Editing a minibinder against an AbiEi antitoxin domain protein

The target is the bacterial transcriptional regulator AbiEi antitoxin N-terminal domain-containing protein.

Target sequence: MSLQNISKINQIMQKWPSGTIALSQWFNDNEISSQLLSKYKKSGWIESIGSGAFKKANDSVDYTGAVYAMQNQLGLSIHPGGKTALSLQGKAHYLELKTKYAYLYRKKDEKIPAWFKNYKWDACIENFSSSFLPAELGLVDLKVNNYDIKISSPARAILECLLHASSDEDMLMCYQLLEGLNNLNPGKVQNLLENCSSIKVKRLFLFMADDIGHAWFKYIKMNNIDTGKGKRSFCKNGIYVDKYKITVPKQLKASNG

Starting binder sequence: DFDDYMFKVLSELDDDEWELFERIFERDRDEILSIFRRMYRRGLSISEALRIVLEEIRRRRRR

None of these binders was made or tested, so every structure and binding effect described is a computed prediction.

What happens when the binder takes the edits Phe7 to Tyr, Asp15 to Val and Trp18 to Leu? Predicted binding is greatly reduced, and the binder has no reliable placement. In the starting design, Phe7 in helix 1 rests against target Gly187 and Gln190. In helix 2, Asp15 hydrogen bonds to the backbone of target Asn185, and Trp18 covers target Asn185, Pro186 and Tyr219. Valine cannot make that side-chain bond and leucine offers less surface, so either loss may matter.

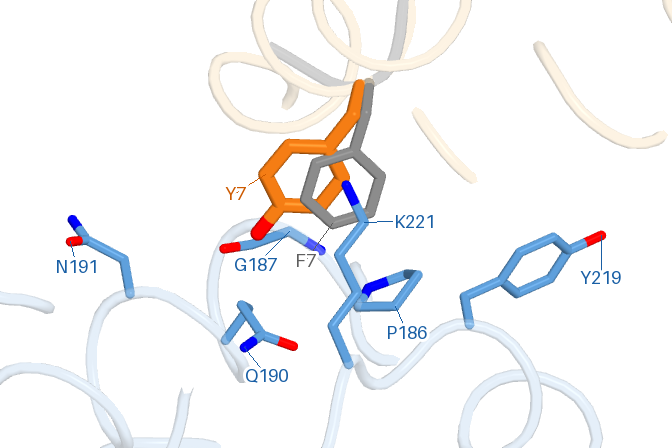
Phe7 to Tyr is overlaid on the earlier pose near target Gly187 and Gln190, with the old side chain gray, the new one orange and target residues blue. Each close-up shows one of several predicted models, with close polar atoms joined by dashes; only those that persist from model to model count as bonds in the text.

How does the binder fare with Glu12 to Leu, Leu13 to Glu and Asp14 to Trp? Predicted binding falls sharply, leaving no dependable pose. These positions end helix 1 and form the following loop, where the Leu13 backbone hydrogen bonds to target Asn185 and both neighbours graze target Lys188. The edits may disturb the turn that presents this backbone.

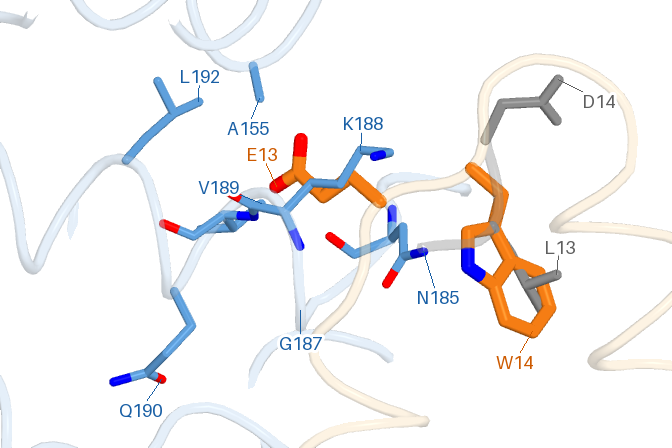
Leu13 to Glu and Asp14 to Trp are overlaid on the earlier pose beside target Asn185 and Lys188.

What about Arg23 to Lys, Arg58 to Glu and Arg62 to Gly? Predicted binding is essentially unchanged. These binder positions, in helix 2, helix 4 and the tail, make no lasting target contact before or after, which probably explains why the shift in charge is tolerated.

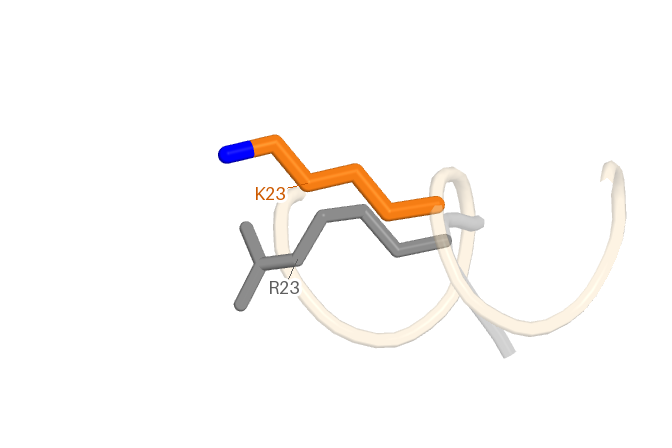
Arg23 to Lys is shown with no target residue close enough to draw.

What follows from Ser11 to Gln with Trp18 to Val? Predicted binding is much reduced, and the pose becomes uncertain. Binder Ser11 lay against target Gly187, with its backbone bonded to target Lys188. Glutamine may crowd that close approach, while valine probably cannot replace the broad tryptophan ring over target Pro186.

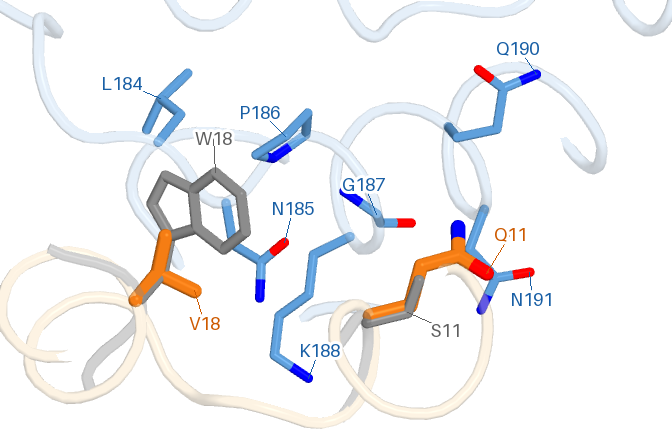
Ser11 to Gln and Trp18 to Val are overlaid on the earlier pose along target Asn185, Pro186, Gly187 and Lys188.

How do Phe7 to Glu and Asp14 to Thr affect the design? They leave predicted binding about the same and are not kept. Binder position 7 trades its packing against target Gly187 and Gln190 for a salt bridge to target Lys221. Thr14 stays peripheral, and binder Asp16 gains a hydrogen bond to target Asn183. The new polar contacts may offset the lost packing.

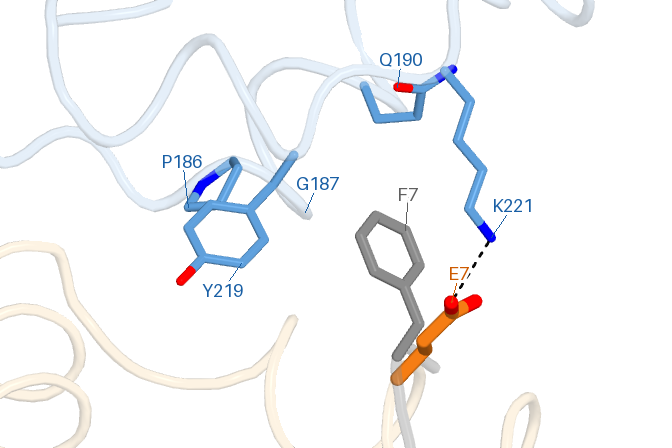
Phe7 to Glu is shown near target Gly187, Gln190 and Lys221.

What comes of Asp15 to Thr with Glu22 to Arg? The result is a large reduction in predicted binding, with no trustworthy pose. Threonine may accept the hydrogen bond from the target Asn185 backbone less well than aspartate. Binder Glu22 only brushed target Tyr219, but its charge reversal could also contribute.

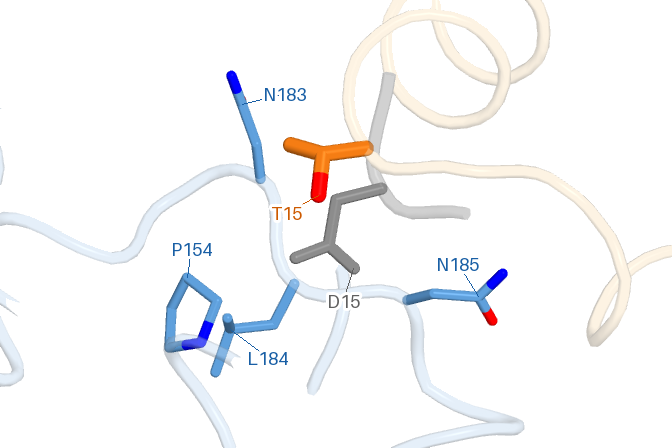
Asp15 to Thr is shown beside target Asn183, Leu184 and Asn185.

And if Asp15 to Thr is paired with Leu13 to Phe? Predicted binding is again greatly reduced, and the binder cannot be placed reliably. Both original residues hydrogen bonded to target Asn185. The shared threonine casts suspicion on the loss of Asp15, though neither design isolates it.

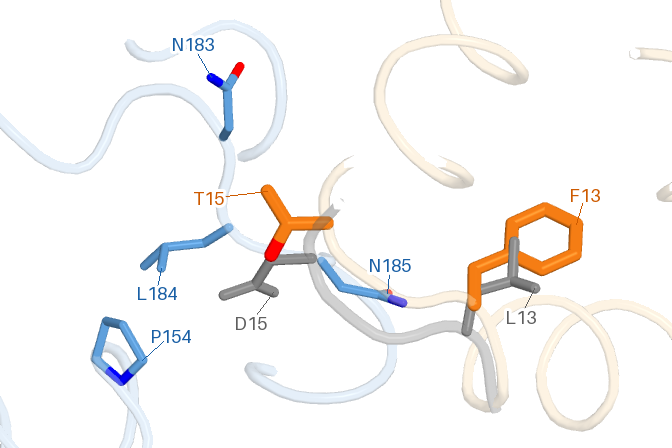
Asp15 to Thr and Leu13 to Phe are shown near target Leu184 and Asn185.

What do Glu12 to Tyr, Leu13 to Asn and Trp18 to Tyr do together? They reduce predicted binding severely, and no clear pose emerges. Tyrosine is aromatic but may not span target Asn185, Pro186 and Tyr219 as tryptophan did. The other edits could unsettle the binder's turn beside target Asn185 and Lys188.

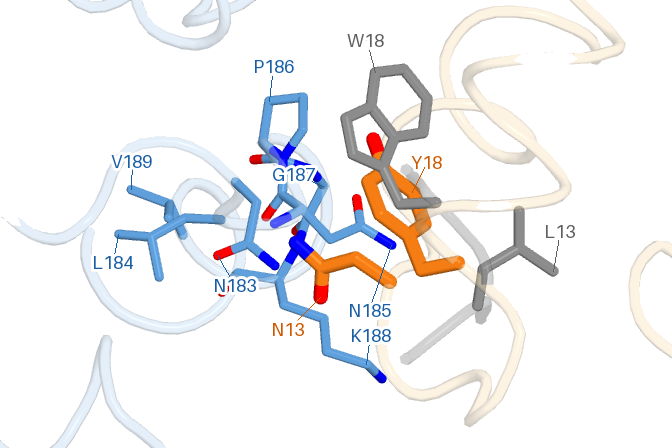
Leu13 to Asn and Trp18 to Tyr are overlaid on the earlier pose near target Asn185 and Pro186.

What is the effect of Asp14 to Thr with Glu19 to Gly? Predicted binding is greatly improved, and this design replaces the starting one as the current lead. Binder Glu19 in helix 2 lay against target Asn183, whereas glycine makes no steady contact. Thr14 still skims target Asn185 and Lys188, and binder Asp16 gains a hydrogen bond to target Asn183. Both Thr14 and that bond appeared earlier, alongside Glu7, without a net gain. Removing the glutamate may therefore relieve an awkward contact, although Gly19 is not tried alone.

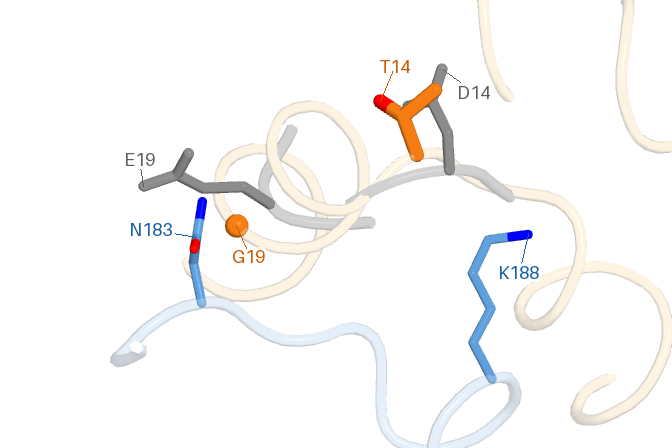
Asp14 to Thr and Glu19 to Gly are shown with target Asn183 and Lys188.

What does Glu22 to His do on its own? Predicted binding is about unchanged from the current lead, so the edit is dropped. Either side chain rests against target Tyr219 from helix 2. A salt bridge from binder Asp4 to target Lys221 is gained, with no evident benefit.

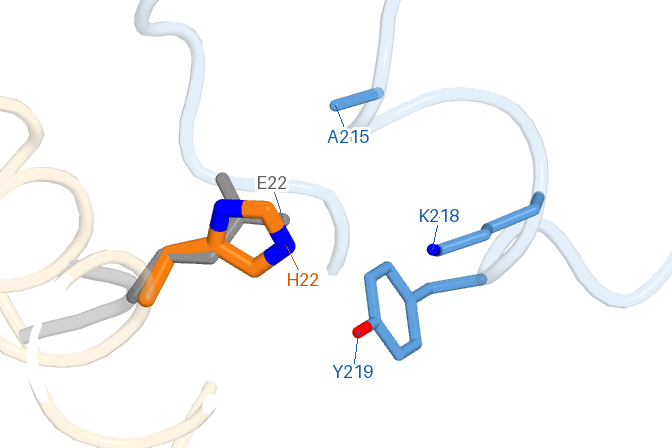
Glu22 to His is shown beside target Ala215, Lys218 and Tyr219.

How does Ser11 to Ala compare? Predicted binding stays much the same, and serine is retained. Alanine keeps both the packing against target Gly187 and the backbone hydrogen bond to target Lys188, suggesting that the serine hydroxyl is dispensable.

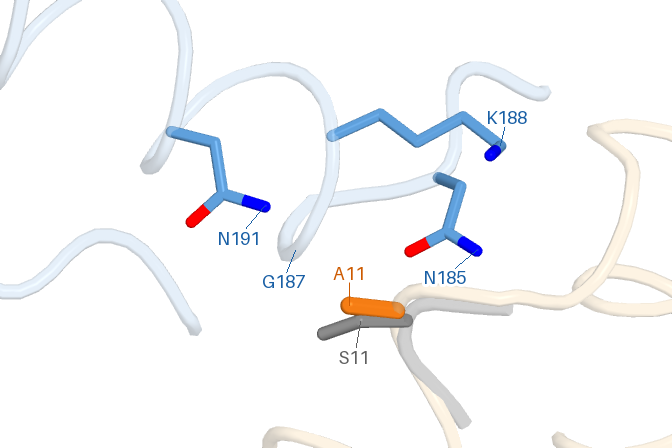
Ser11 to Ala is shown near target Gly187 and Lys188.

What if Glu22 to His comes with Phe25 to Tyr and Arg62 to Asn? Predicted binding is improved, and all three edits enter the current lead. Binder His22 now hydrogen bonds to target Tyr219 as well as lying against it. Tyr25, about a turn further along helix 2, lightly touches the same residue, where Phe25 had no stable contact. Asn62 stays off the target. Since His22 alone made no difference, Tyr25 may help orient it, but a contribution from Asn62 cannot be excluded.

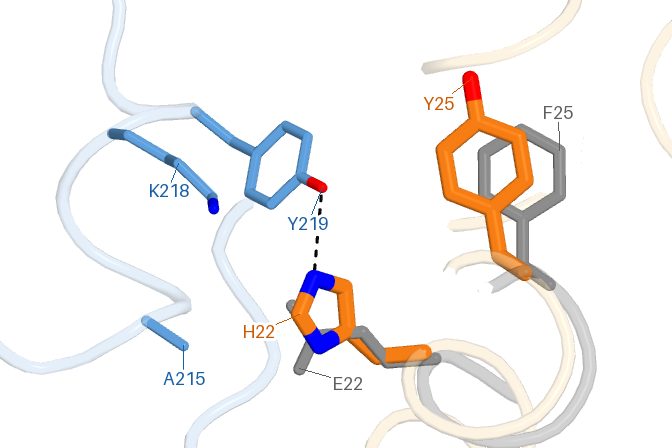
Glu22 to His and Phe25 to Tyr are shown with target Ala215, Lys218 and Tyr219.

Where do Asp3 to Glu, Leu13 to Glu and Arg23 to Lys take the design? Predicted binding is greatly reduced. Glu13 keeps the backbone bond to target Asn185, and Lys23 remains out of contact. However, binder Glu3 and Phe7 now meet target Tyr219, Phe7 leaves target Lys221, and binder Ser11 loses its bond to target Lys188. Helix 1 appears to shift, perhaps because a charge replaces a leucine that supported the turn.

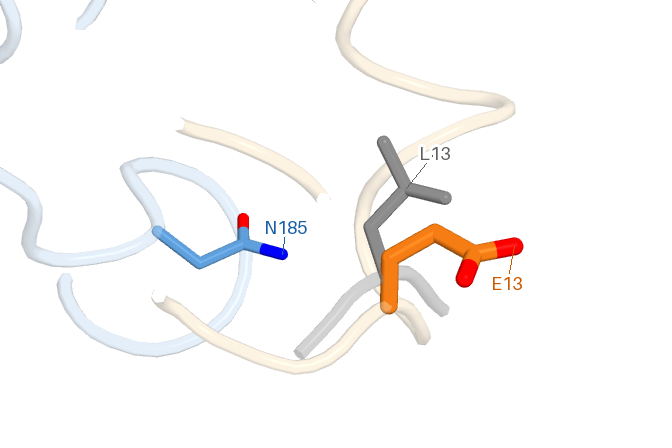
Leu13 to Glu is shown beside target Asn185.

How does the binder respond to Ser11 to Pro and Asp15 to Glu? Predicted binding drops steeply, with no settled pose. Proline may distort helix 1 where its backbone bonds to target Lys188. Glutamate keeps the charge of Asp15 but may be too long to fit against target Asn183 and Leu184 while bonding to the Asn185 backbone.

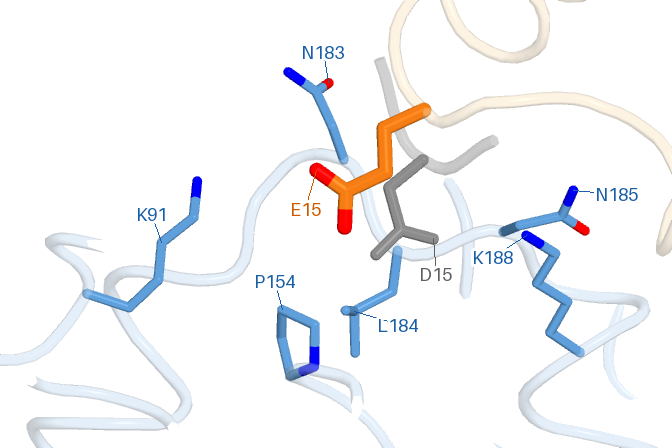
Asp15 to Glu is shown near target Asn183, Leu184 and Asn185.

What does the single edit Glu26 to Leu bring? Predicted binding is improved, and Leu26 joins the current lead. This helix 2 glutamate only grazed target Lys218, and leucine makes no persistent target contact, so the contacts do not explain the gain. Leucine might stabilize the binder's helix.

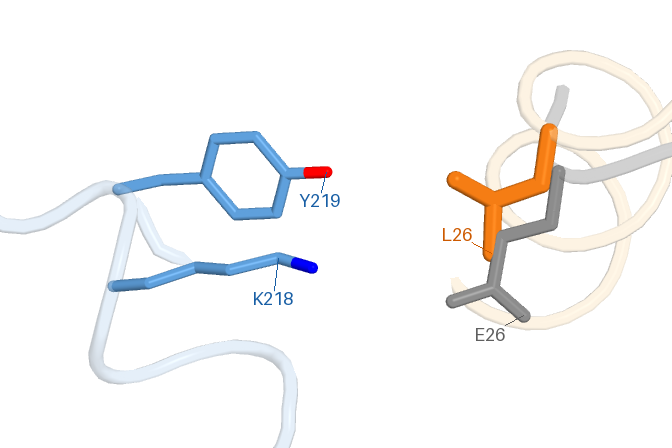
Glu26 to Leu is shown with target Lys218 and Tyr219.

What happens with Leu13 to Ile and Asp15 to Tyr? Predicted binding is far lower, and the placement is unreliable. A bulky tyrosine probably cannot reproduce the close fit of Asp15 against target Asn183, Leu184 and Asn185. Isoleucine, branched near the backbone, might also alter the binder's loop.

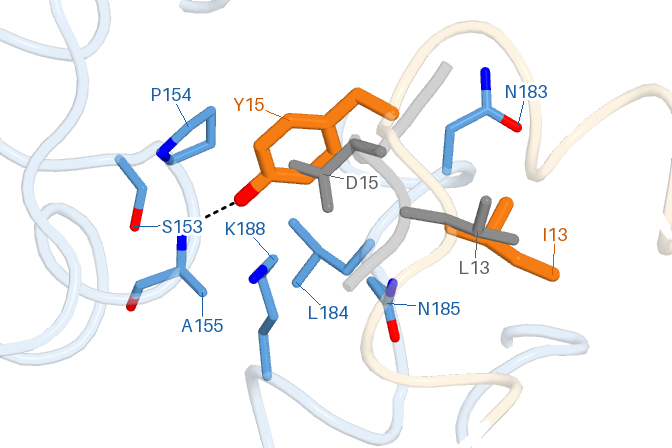
Asp15 to Tyr and Leu13 to Ile are shown near target Pro154, Leu184 and Asn185.

What about Trp18 to Ser together with Gly19 to His? This pair greatly reduces predicted binding and yields no convincing pose. Serine removes the ring that covered target Pro186 and Tyr219, while histidine restores bulk where glycine lightly touched target Asn183. Either could be responsible.

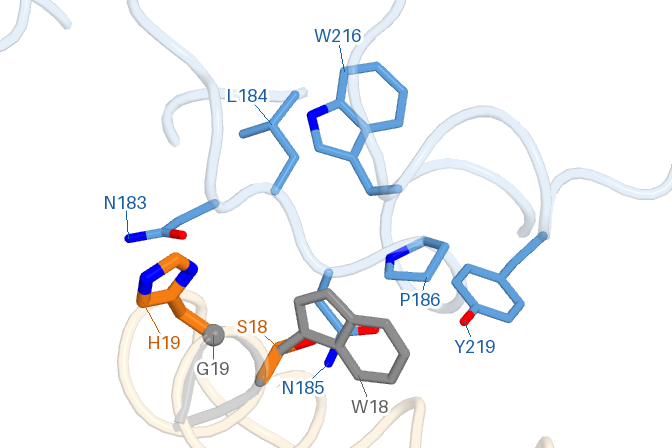
Trp18 to Ser and Gly19 to His are overlaid on the earlier pose near target Asn183, Pro186 and Tyr219.

How do Leu13 to Asp, Trp18 to Phe and His22 to Met fare? Predicted binding is heavily reduced, with the pose left in doubt. Phenylalanine offers target Pro186 a smaller ring, methionine is unlikely to keep the hydrogen bond to target Tyr219, and aspartate adds charge to the binder's loop. Their effects cannot be separated.

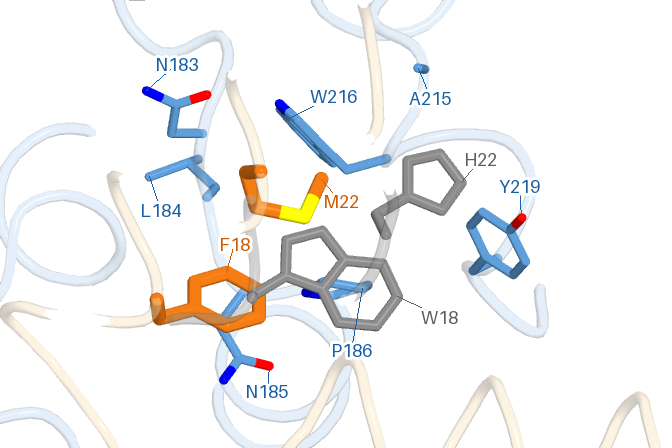
Trp18 to Phe and His22 to Met are shown with target Asn185, Pro186 and Tyr219.

The best design overall carries Asp14 to Thr, Glu19 to Gly, Glu22 to His, Phe25 to Tyr, Glu26 to Leu and Arg62 to Asn. Its predicted binding is greatly improved over the start, and its interface is modelled with confidence.

Final binder sequence: DFDDYMFKVLSELTDDEWGLFHRIYLRDRDEILSIFRRMYRRGLSISEALRIVLEEIRRRRNR

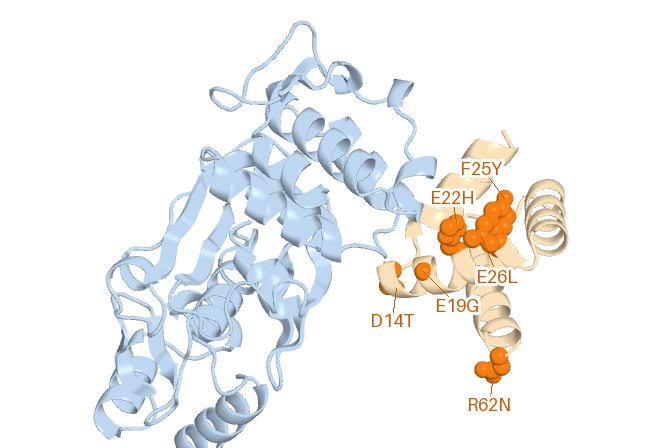
The final complex shows the target in pale blue and the binder in pale orange, with side chains that differ from the start as orange spheres.

What does this target want from a binder? The predictions favor a close fit around target residues Asn183 to Lys188. Binder Asp15 supplies a short hydrogen-bond acceptor for the target Asn185 backbone, and Trp18 lays a broad ring across target Asn185, Pro186 and Tyr219. The backbones of binder Leu10 and Leu13 also bond to target Asn185, while a small serine or alanine at position 11 fits against target Gly187.

Around that core, the predictions favor binder Gly19 near target Asn183, binder His22 with Tyr25 at target Tyr219, and leucine at binder position 26, though only Leu26 shows a gain in isolation. Binder Asp4 and Phe7 meet target Lys221, and position 7 also tolerates glutamate in one combination. The predictions argue against replacing binder Leu13, Asp15 or Trp18, or putting glutamine or proline at position 11. Every design that does so has much weaker predicted binding, although each carries other edits too.